The target is a bacterial PEP-utilising enzyme mobile domain-containing protein.

Target sequence: MSAGNSTTVYSGVAAAPGRASGKAHVIRNVEDIMAVPIGAILVIRILHPHLAPLLPRVAGLVVEEGAILQHATTLARECGIPAAVGIRDARILIQDGELLEVDGYTGKVIAKHVD

Starting minibinder sequence: SSEEEEELEDEEEIYRLWTEALREYLEARKRGAPRKKIRRLRRKLRKVLKKIWKIMDREEEEELQQ

The predicted pose of the binder on its target:
Amino acid sequence: MSAGNSTTVYSGVAAAPGRASGKAHVIRNVEDIMAVPIGAILVIRILHPHLAPLLPRVAGLVVEEGAILQHATTLARECGIPAAVGIRDARILIQDGELLEVDGYTGKVIAKHVD
Amino acid sequence: SSEEEEELEDEEEIYRLWTEALREYLEARKRGAPRKKIRRLRRKLRKVLKKIWKIMDREEEEELQQ
Repeated sequence: MSAGNSTTVYSGVAAAPGRASGKAHVIRNVEDIMAVPIGAILVIRILHPHLAPLLPRVAGLVVEEGAILQHATTLARECGIPAAVGIRDARILIQDGELLEVDGYTGKVIAKHVD
Repeated sequence: SSEEEEELEDEEEIYRLWTEALREYLEARKRGAPRKKIRRLRRKLRKVLKKIWKIMDREEEEELQQ
């Protein structure tokens, strides 16, 4: 059994500047949208413009798709929400409740695990 | 199909309803409204959000097939 703290670094593309920390909240269905905690780091497939009403509530964004909805990255920037995009399979690789740091200047996302 | 046309024609209204329902729900929670009222607002929010989710899912499928 491994022991001790570990970190995993995911590398994406910087989409909106800033740095934020928070617990991961993975969006897979409507119920996940309704349960978004204040200060969460949303982990989503695509940042669709219709998700904009959630943005004032969240601390940061981790997005699987990098280039599909260019308007969405503009939206994150306008709301001041740090975002990293292009992290494929992020919703599988990141677990709900993991502590994440999103670096919107570099596109890196650090997951800190406490065993 | 007429179902698709109705969804496209209503998208702006559905978005407005989603924004209003979310605001109403969050305000009620912040003020500590009675649980019965919060449950009612949550149901309203869920109904609108299911429509938004359907629109987003369709548009994502269309973009992935290009």

All structures and binding effects here are computed, and would need confirming by experiment.

Round 1: with I55V, the binder is predicted to hold the target less firmly. On binder helix 2, isoleucine and valine alike only graze target His50. Elsewhere, binder Glu11 loses its hydrogen bond to His50 and binder Lys50 leaves target Val30, so the cost may be indirect. The starting sequence remains the working design.

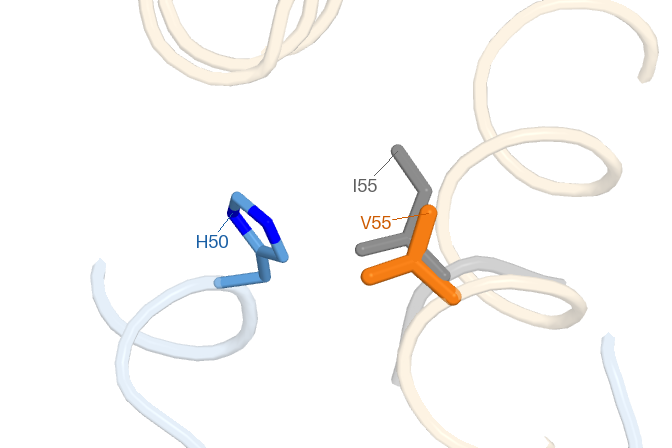
I55V beside target His50, with the old side chain gray, the new one orange and target residues blue. Here and below, any dashes link polar atoms that lie close in one sampled model; the text follows the consensus of the predictions, so the two can differ.

Round 2: should M56Q be adopted, the target is expected to be held far more weakly. Met56, on binder helix 2, rests against target His48, His50 and Leu51. Glutamine is similar in length but polar, probably a poor match for these rings and the leucine, and no reliable bound arrangement emerges. Met56 stays.

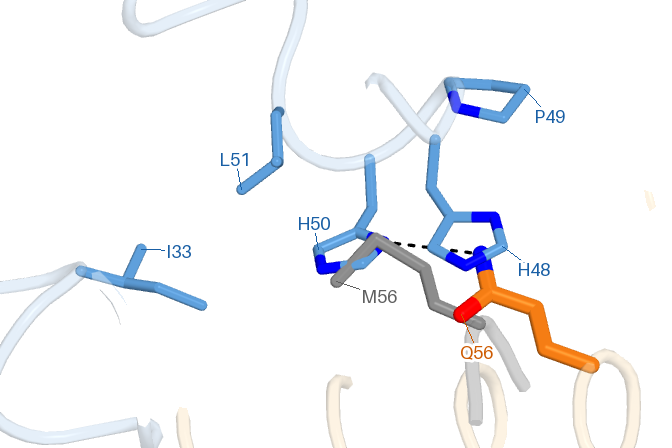
M56Q with target Ile33, His48, Pro49, His50 and Leu51.

Round 3 is T19V. Predicted outcome: a gain of affinity. Thr19, on binder helix 1, hardly reaches target Pro53, whereas valine packs against it. A methyl in place of a hydroxyl likely suits the nonpolar proline ring. Although binder Lys50 loses contact with target Val30, Val19 enters the working design.

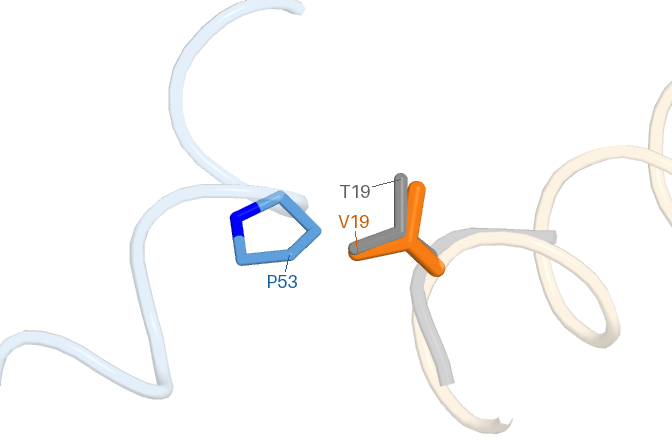
T19V beside target Pro53.

Round 4: computed affinity following M56S turns out far lower. Serine is probably too short and polar to replace methionine against target His48, His50 and Leu51, and the binder's placement becomes uncertain. The swap is dropped.

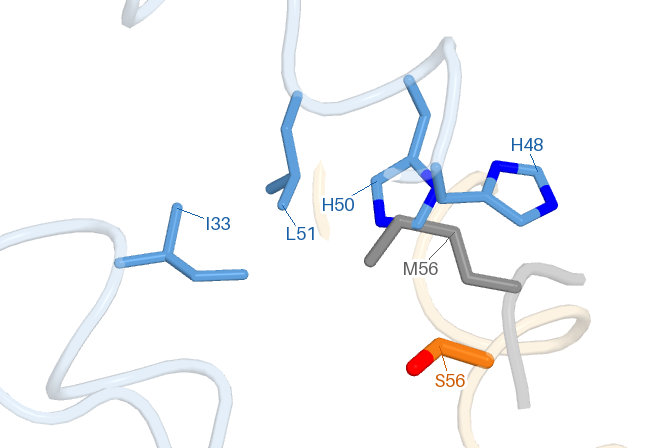
M56S with target Ile33, His48, His50 and Leu51.

Round 5: with W18F, the modelled hold is much less firm. Trp18, on binder helix 1, covers target Ile33, Pro53 and Leu54 and hydrogen-bonds to the backbone of target His50. Phenylalanine is smaller and lacks the ring NH, which may explain why no dependable complex is found. Trp18 stays.

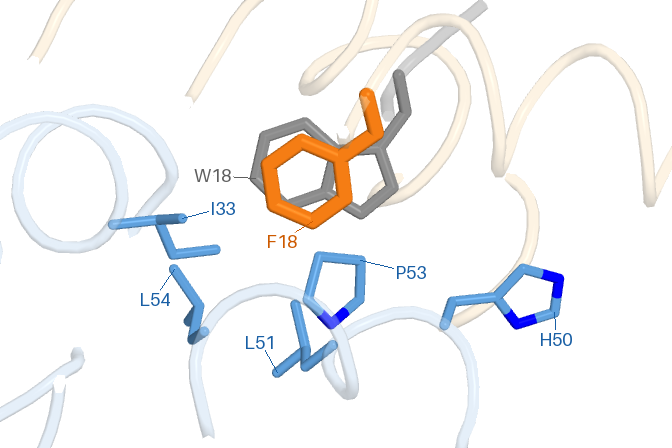
W18F with target Ile33, His50, Leu51, Pro53 and Leu54.

Round 6: should L26E+R42V be adopted, a far weaker hold is predicted. On binder helix 1, position 26 trades packing against target Arg57 for a salt bridge with it. On helix 2, valine keeps Arg42's contact with target Met34. Binder Glu11 loses its hydrogen bond to target His50. These changes do not readily explain so large a loss, and neither swap can be singled out. Both are dropped.

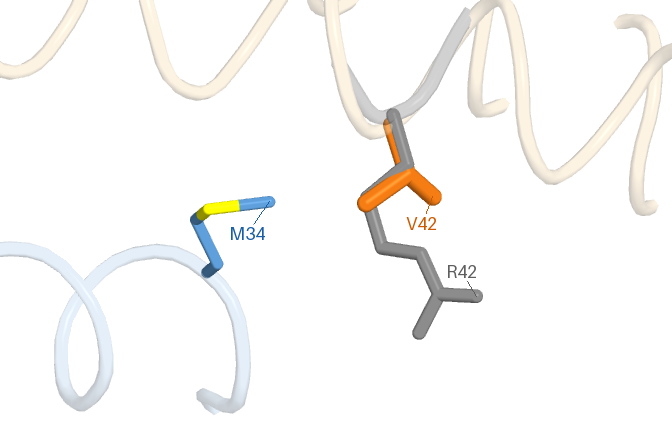
R42V beside target Met34.

Round 7 is Y15L. Predicted outcome: a loss of affinity. Tyr15, on binder helix 1, lies against target His50 and Pro53, while leucine only brushes His50. Binder Glu11 also loses its hydrogen bond to that histidine. The broad aromatic ring seems to span this surface better, and Tyr15 stays.

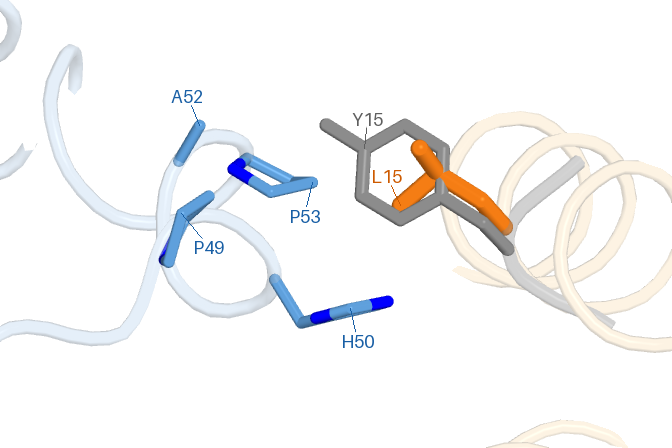
Y15L with target Pro49, His50, Ala52 and Pro53.

Round 8: modelled affinity following E11S+E63A is essentially unchanged. On binder helix 1, serine takes over Glu11's hydrogen bond to target His50. On helix 2, Glu63 lies against target Ile68, whereas alanine only skims Ile68 and Leu69. Binder Leu64 gains contact with target Glu65, perhaps compensating. Neither swap is kept.

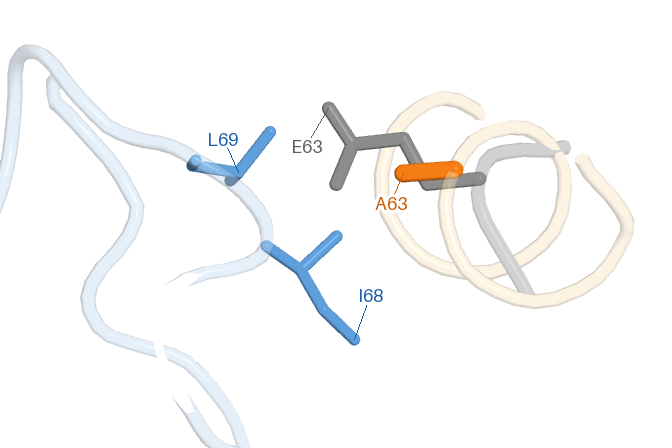
E63A beside target Ile68 and Leu69.

Round 9: with L8M, the binder is expected to hold the target about as firmly. Neither side chain at this helix 1 position touches the target consistently. Binder Leu64 picks up target Ile46 and Glu65, without evident benefit. Leu8 stays.

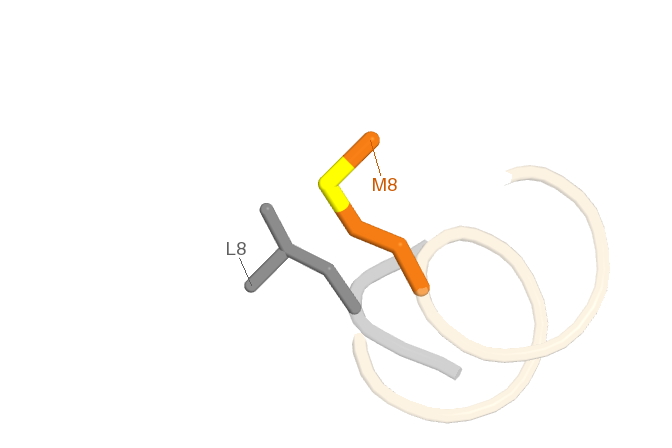
L8M, with no target residue near enough to draw.

Round 10: should Y15K+R46F be adopted, the target is predicted to be held far more weakly. Binder Lys15 keeps the tyrosine's contact with target His50 but loses Pro53. On binder helix 2, Phe46 lies against target Val30, Glu31 and Met34, giving up Arg46's salt bridge to Glu31. The lost tyrosine ring, the lost charge pair or both could be responsible. The working design stands.

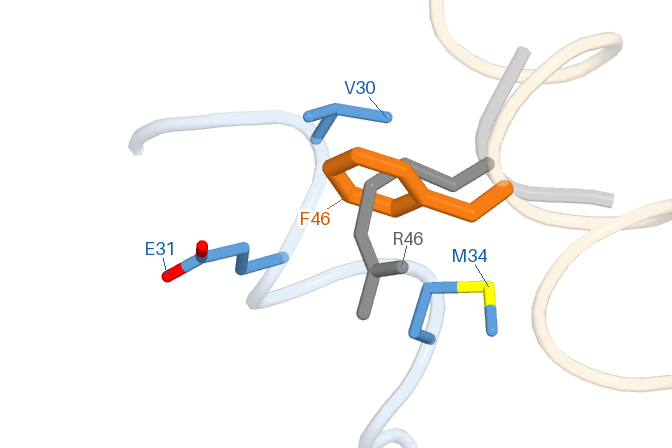
R46F with target Val30, Glu31 and Met34.

Round 11 is I55Q+M56K. Predicted outcome: a large loss of affinity. The binder can no longer be placed reliably. Lysine brings a charge to where Met56 meets target His48, His50 and Leu51. Rounds 2 and 4 make that a likely cause, though I55Q may contribute. Both are dropped.

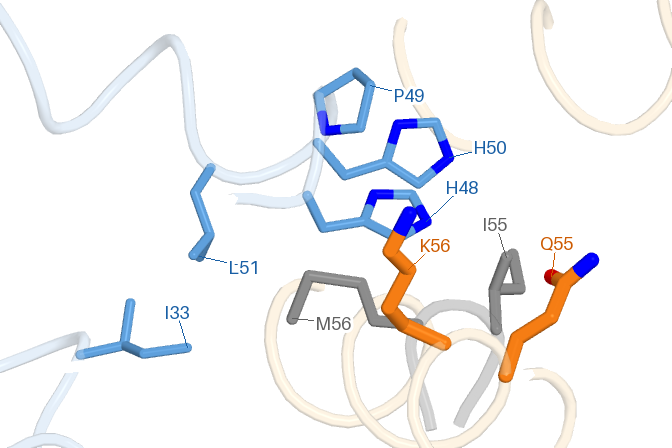
I55Q+M56K laid onto the earlier design's pose, with target Ile33, His48, Pro49, His50 and Leu51.

Round 12: computed affinity following E7A+L22Y turns out higher. Both positions are on binder helix 1, and position 7 has no lasting target contact before or after. Leu22 touches only target Pro53, while tyrosine also reaches Leu54 and Arg57 and hydrogen-bonds to the arginine. A ring tipped with a hydroxyl plausibly suits this mixed nonpolar and charged patch, although L22Y is not tested alone. Both swaps join the working design.

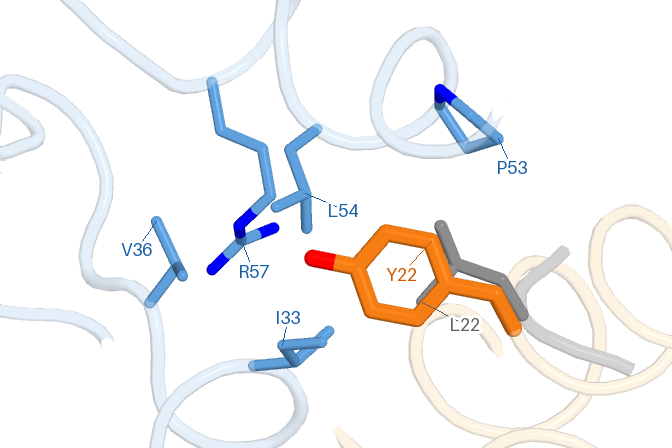
L22Y with target Ile33, Val36, Pro53, Leu54 and Arg57.

Round 13: with K47R, the predicted hold is about as firm as before. The swap preserves a positive charge on binder helix 2, and neither residue steadily engages the target. Lys47 stays.

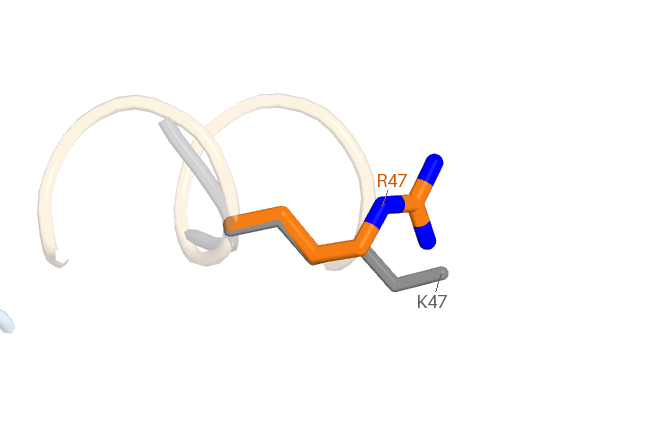
K47R, with no target residue close enough to show.

Round 14: should W18F be adopted now that the binder carries Ala7 and Tyr22, a far weaker hold is expected. Phenylalanine sits against target His50, Leu51, Pro53 and Leu54, but loses Ile33 and the backbone hydrogen bond. Binder Val19 regains target Pro53, a contact that has lapsed in the working design, while binder Met56 loses target His50. Packing alone apparently cannot replace tryptophan, which stays.

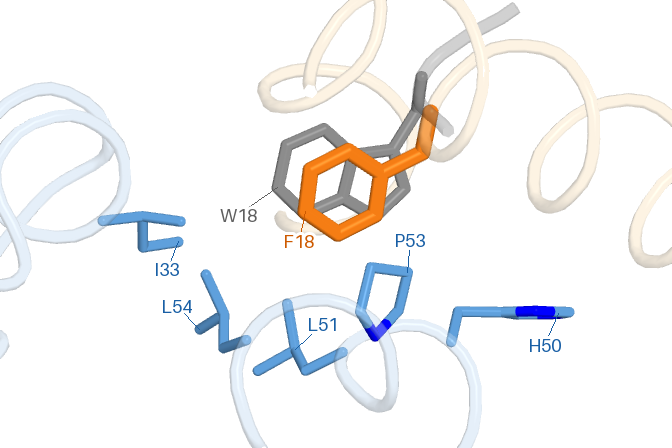
W18F among target Ile33, His50, Leu51, Pro53 and Leu54.

Round 15 is L26A+L45F. Predicted outcome: a large loss of affinity. Binder Leu26 rests on target Arg57, and Leu45, on binder helix 2, on target Met34. The variant gives no trustworthy complex. Alanine may be too small, phenylalanine too bulky, or both, and the leucines stay.

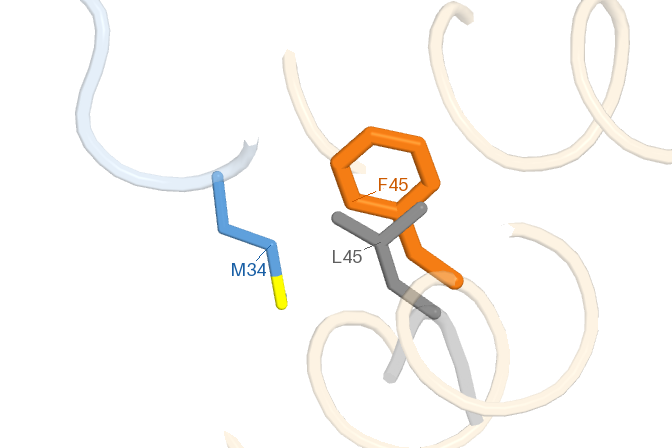
L45F beside target Met34.

Round 16: modelled affinity following L45D is far lower. Aspartate puts a charge where leucine meets the nonpolar side chain of target Met34, and no clear binding mode remains. Stripping water from a carboxylate there is probably costly. The swap is dropped.

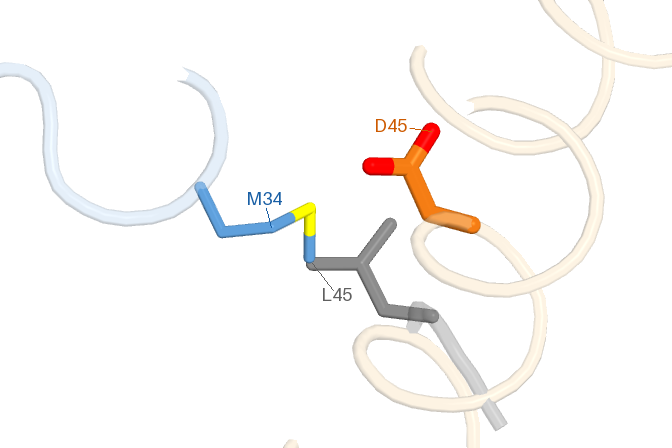
L45D beside target Met34.

Round 17: with I55Q alone, the binder is predicted to hold the target less firmly. Binder Ile55 now packs against target His50. Glutamine hydrogen-bonds to that histidine instead, while binder Glu11 loses both its hydrogen bond and its packing there. The new bond seems not to repay what it displaces, so Ile55 stays.

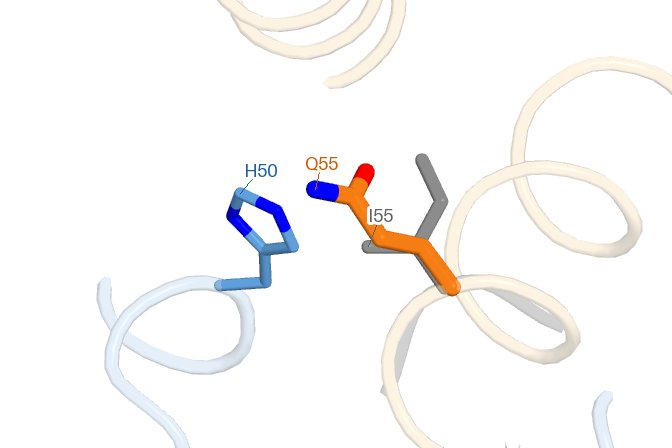
I55Q beside target His50.

Round 18: should L45Y be adopted, the target is expected to be held much more weakly. With tyrosine replacing the leucine against target Met34, the bound arrangement is again uncertain. Together with rounds 15 and 16, this suggests a site suited to a medium-sized nonpolar side chain. Leu45 stays.

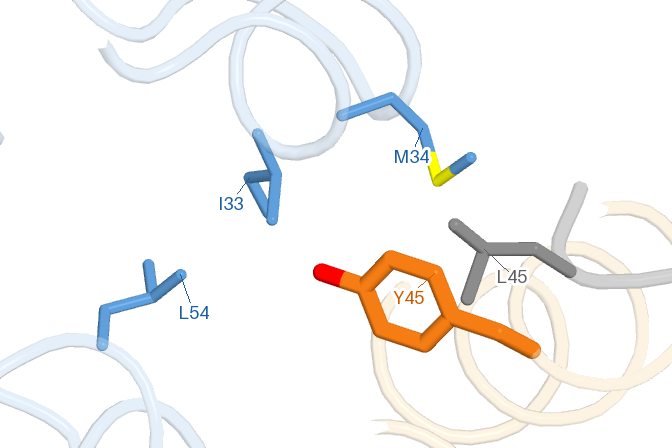
L45Y with target Ile33, Met34 and Leu54.

Round 19 is E4W+W18F. Predicted outcome: a large loss of affinity. Position 4, on binder helix 1, makes no stable target contact either way. Binder Phe18 touches target Leu51, Pro53 and Leu54 but again lacks Ile33 and the backbone hydrogen bond. Binder Val19 and Ile52 gain target Pro53 and Leu51 respectively, while binder Glu11 and Met56 lose target His50. Round 14 suggests W18F is enough to explain the loss. Neither swap is kept.

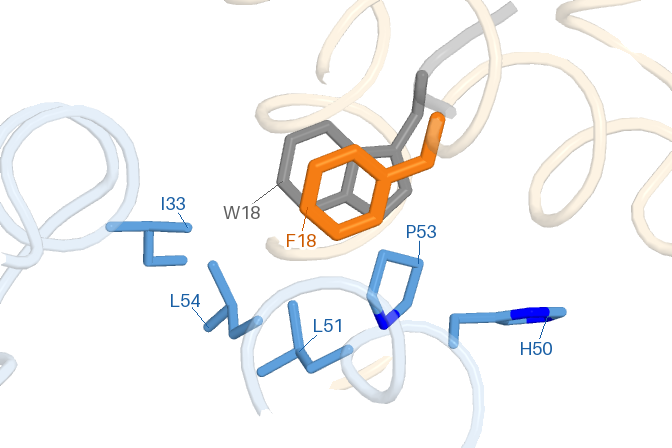
W18F near target Ile33, His50, Leu51, Pro53 and Leu54.

The best design overall carries E7A+T19V+L22Y. Its interface is modelled with confidence, and it is predicted to bind far better than the starting design.

Final sequence: SSEEEEALEDEEEIYRLWVEAYREYLEARKRGAPRKKIRRLRRKLRKVLKKIWKIMDREEEEELQQ

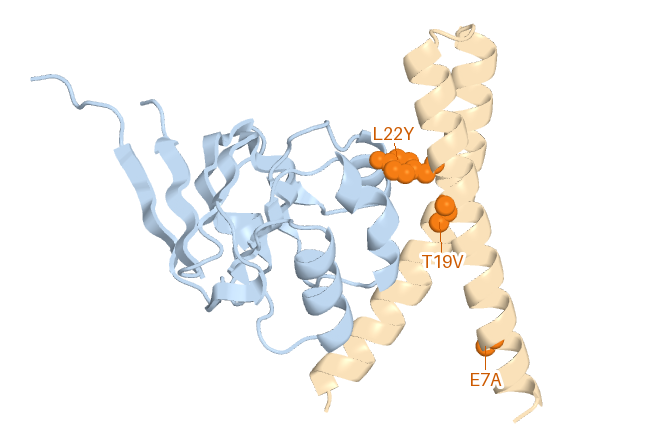
The final complex, with the target pale blue, the binder pale orange and side chains that differ from the start as orange spheres.

The predictions favor a binder that covers the target's nonpolar surface closely and pairs with the polar groups around it. On binder helix 1, that means aromatic residues: Tyr15 over target His50 and Pro53, Trp18 bonding to the target backbone at His50, and Tyr22 reaching target Leu54 and Arg57. Valine is favored over threonine at binder position 19, although its contact does not persist in the final model.

On binder helix 2, the predictions favor nonpolar side chains of fitting size: Leu45 on target Met34, Ile55 on target His50, and Met56 across target His48, His50 and Leu51. Binder Leu49 and Trp53 cover the region around target Val30 and Ile33, but are untested. Binder Arg46 and Glu60 form salt bridges with target Glu31 and Arg45 respectively, and binder Glu11 and Glu59 hydrogen-bond to target His50 and His48, though none of these is tested alone.

The changes to avoid, by these predictions, are polar residues at binder position 56, phenylalanine at 18, aspartate or a bulky ring at 45, a smaller or polar residue at 55, and removal of the aromatic ring at 15.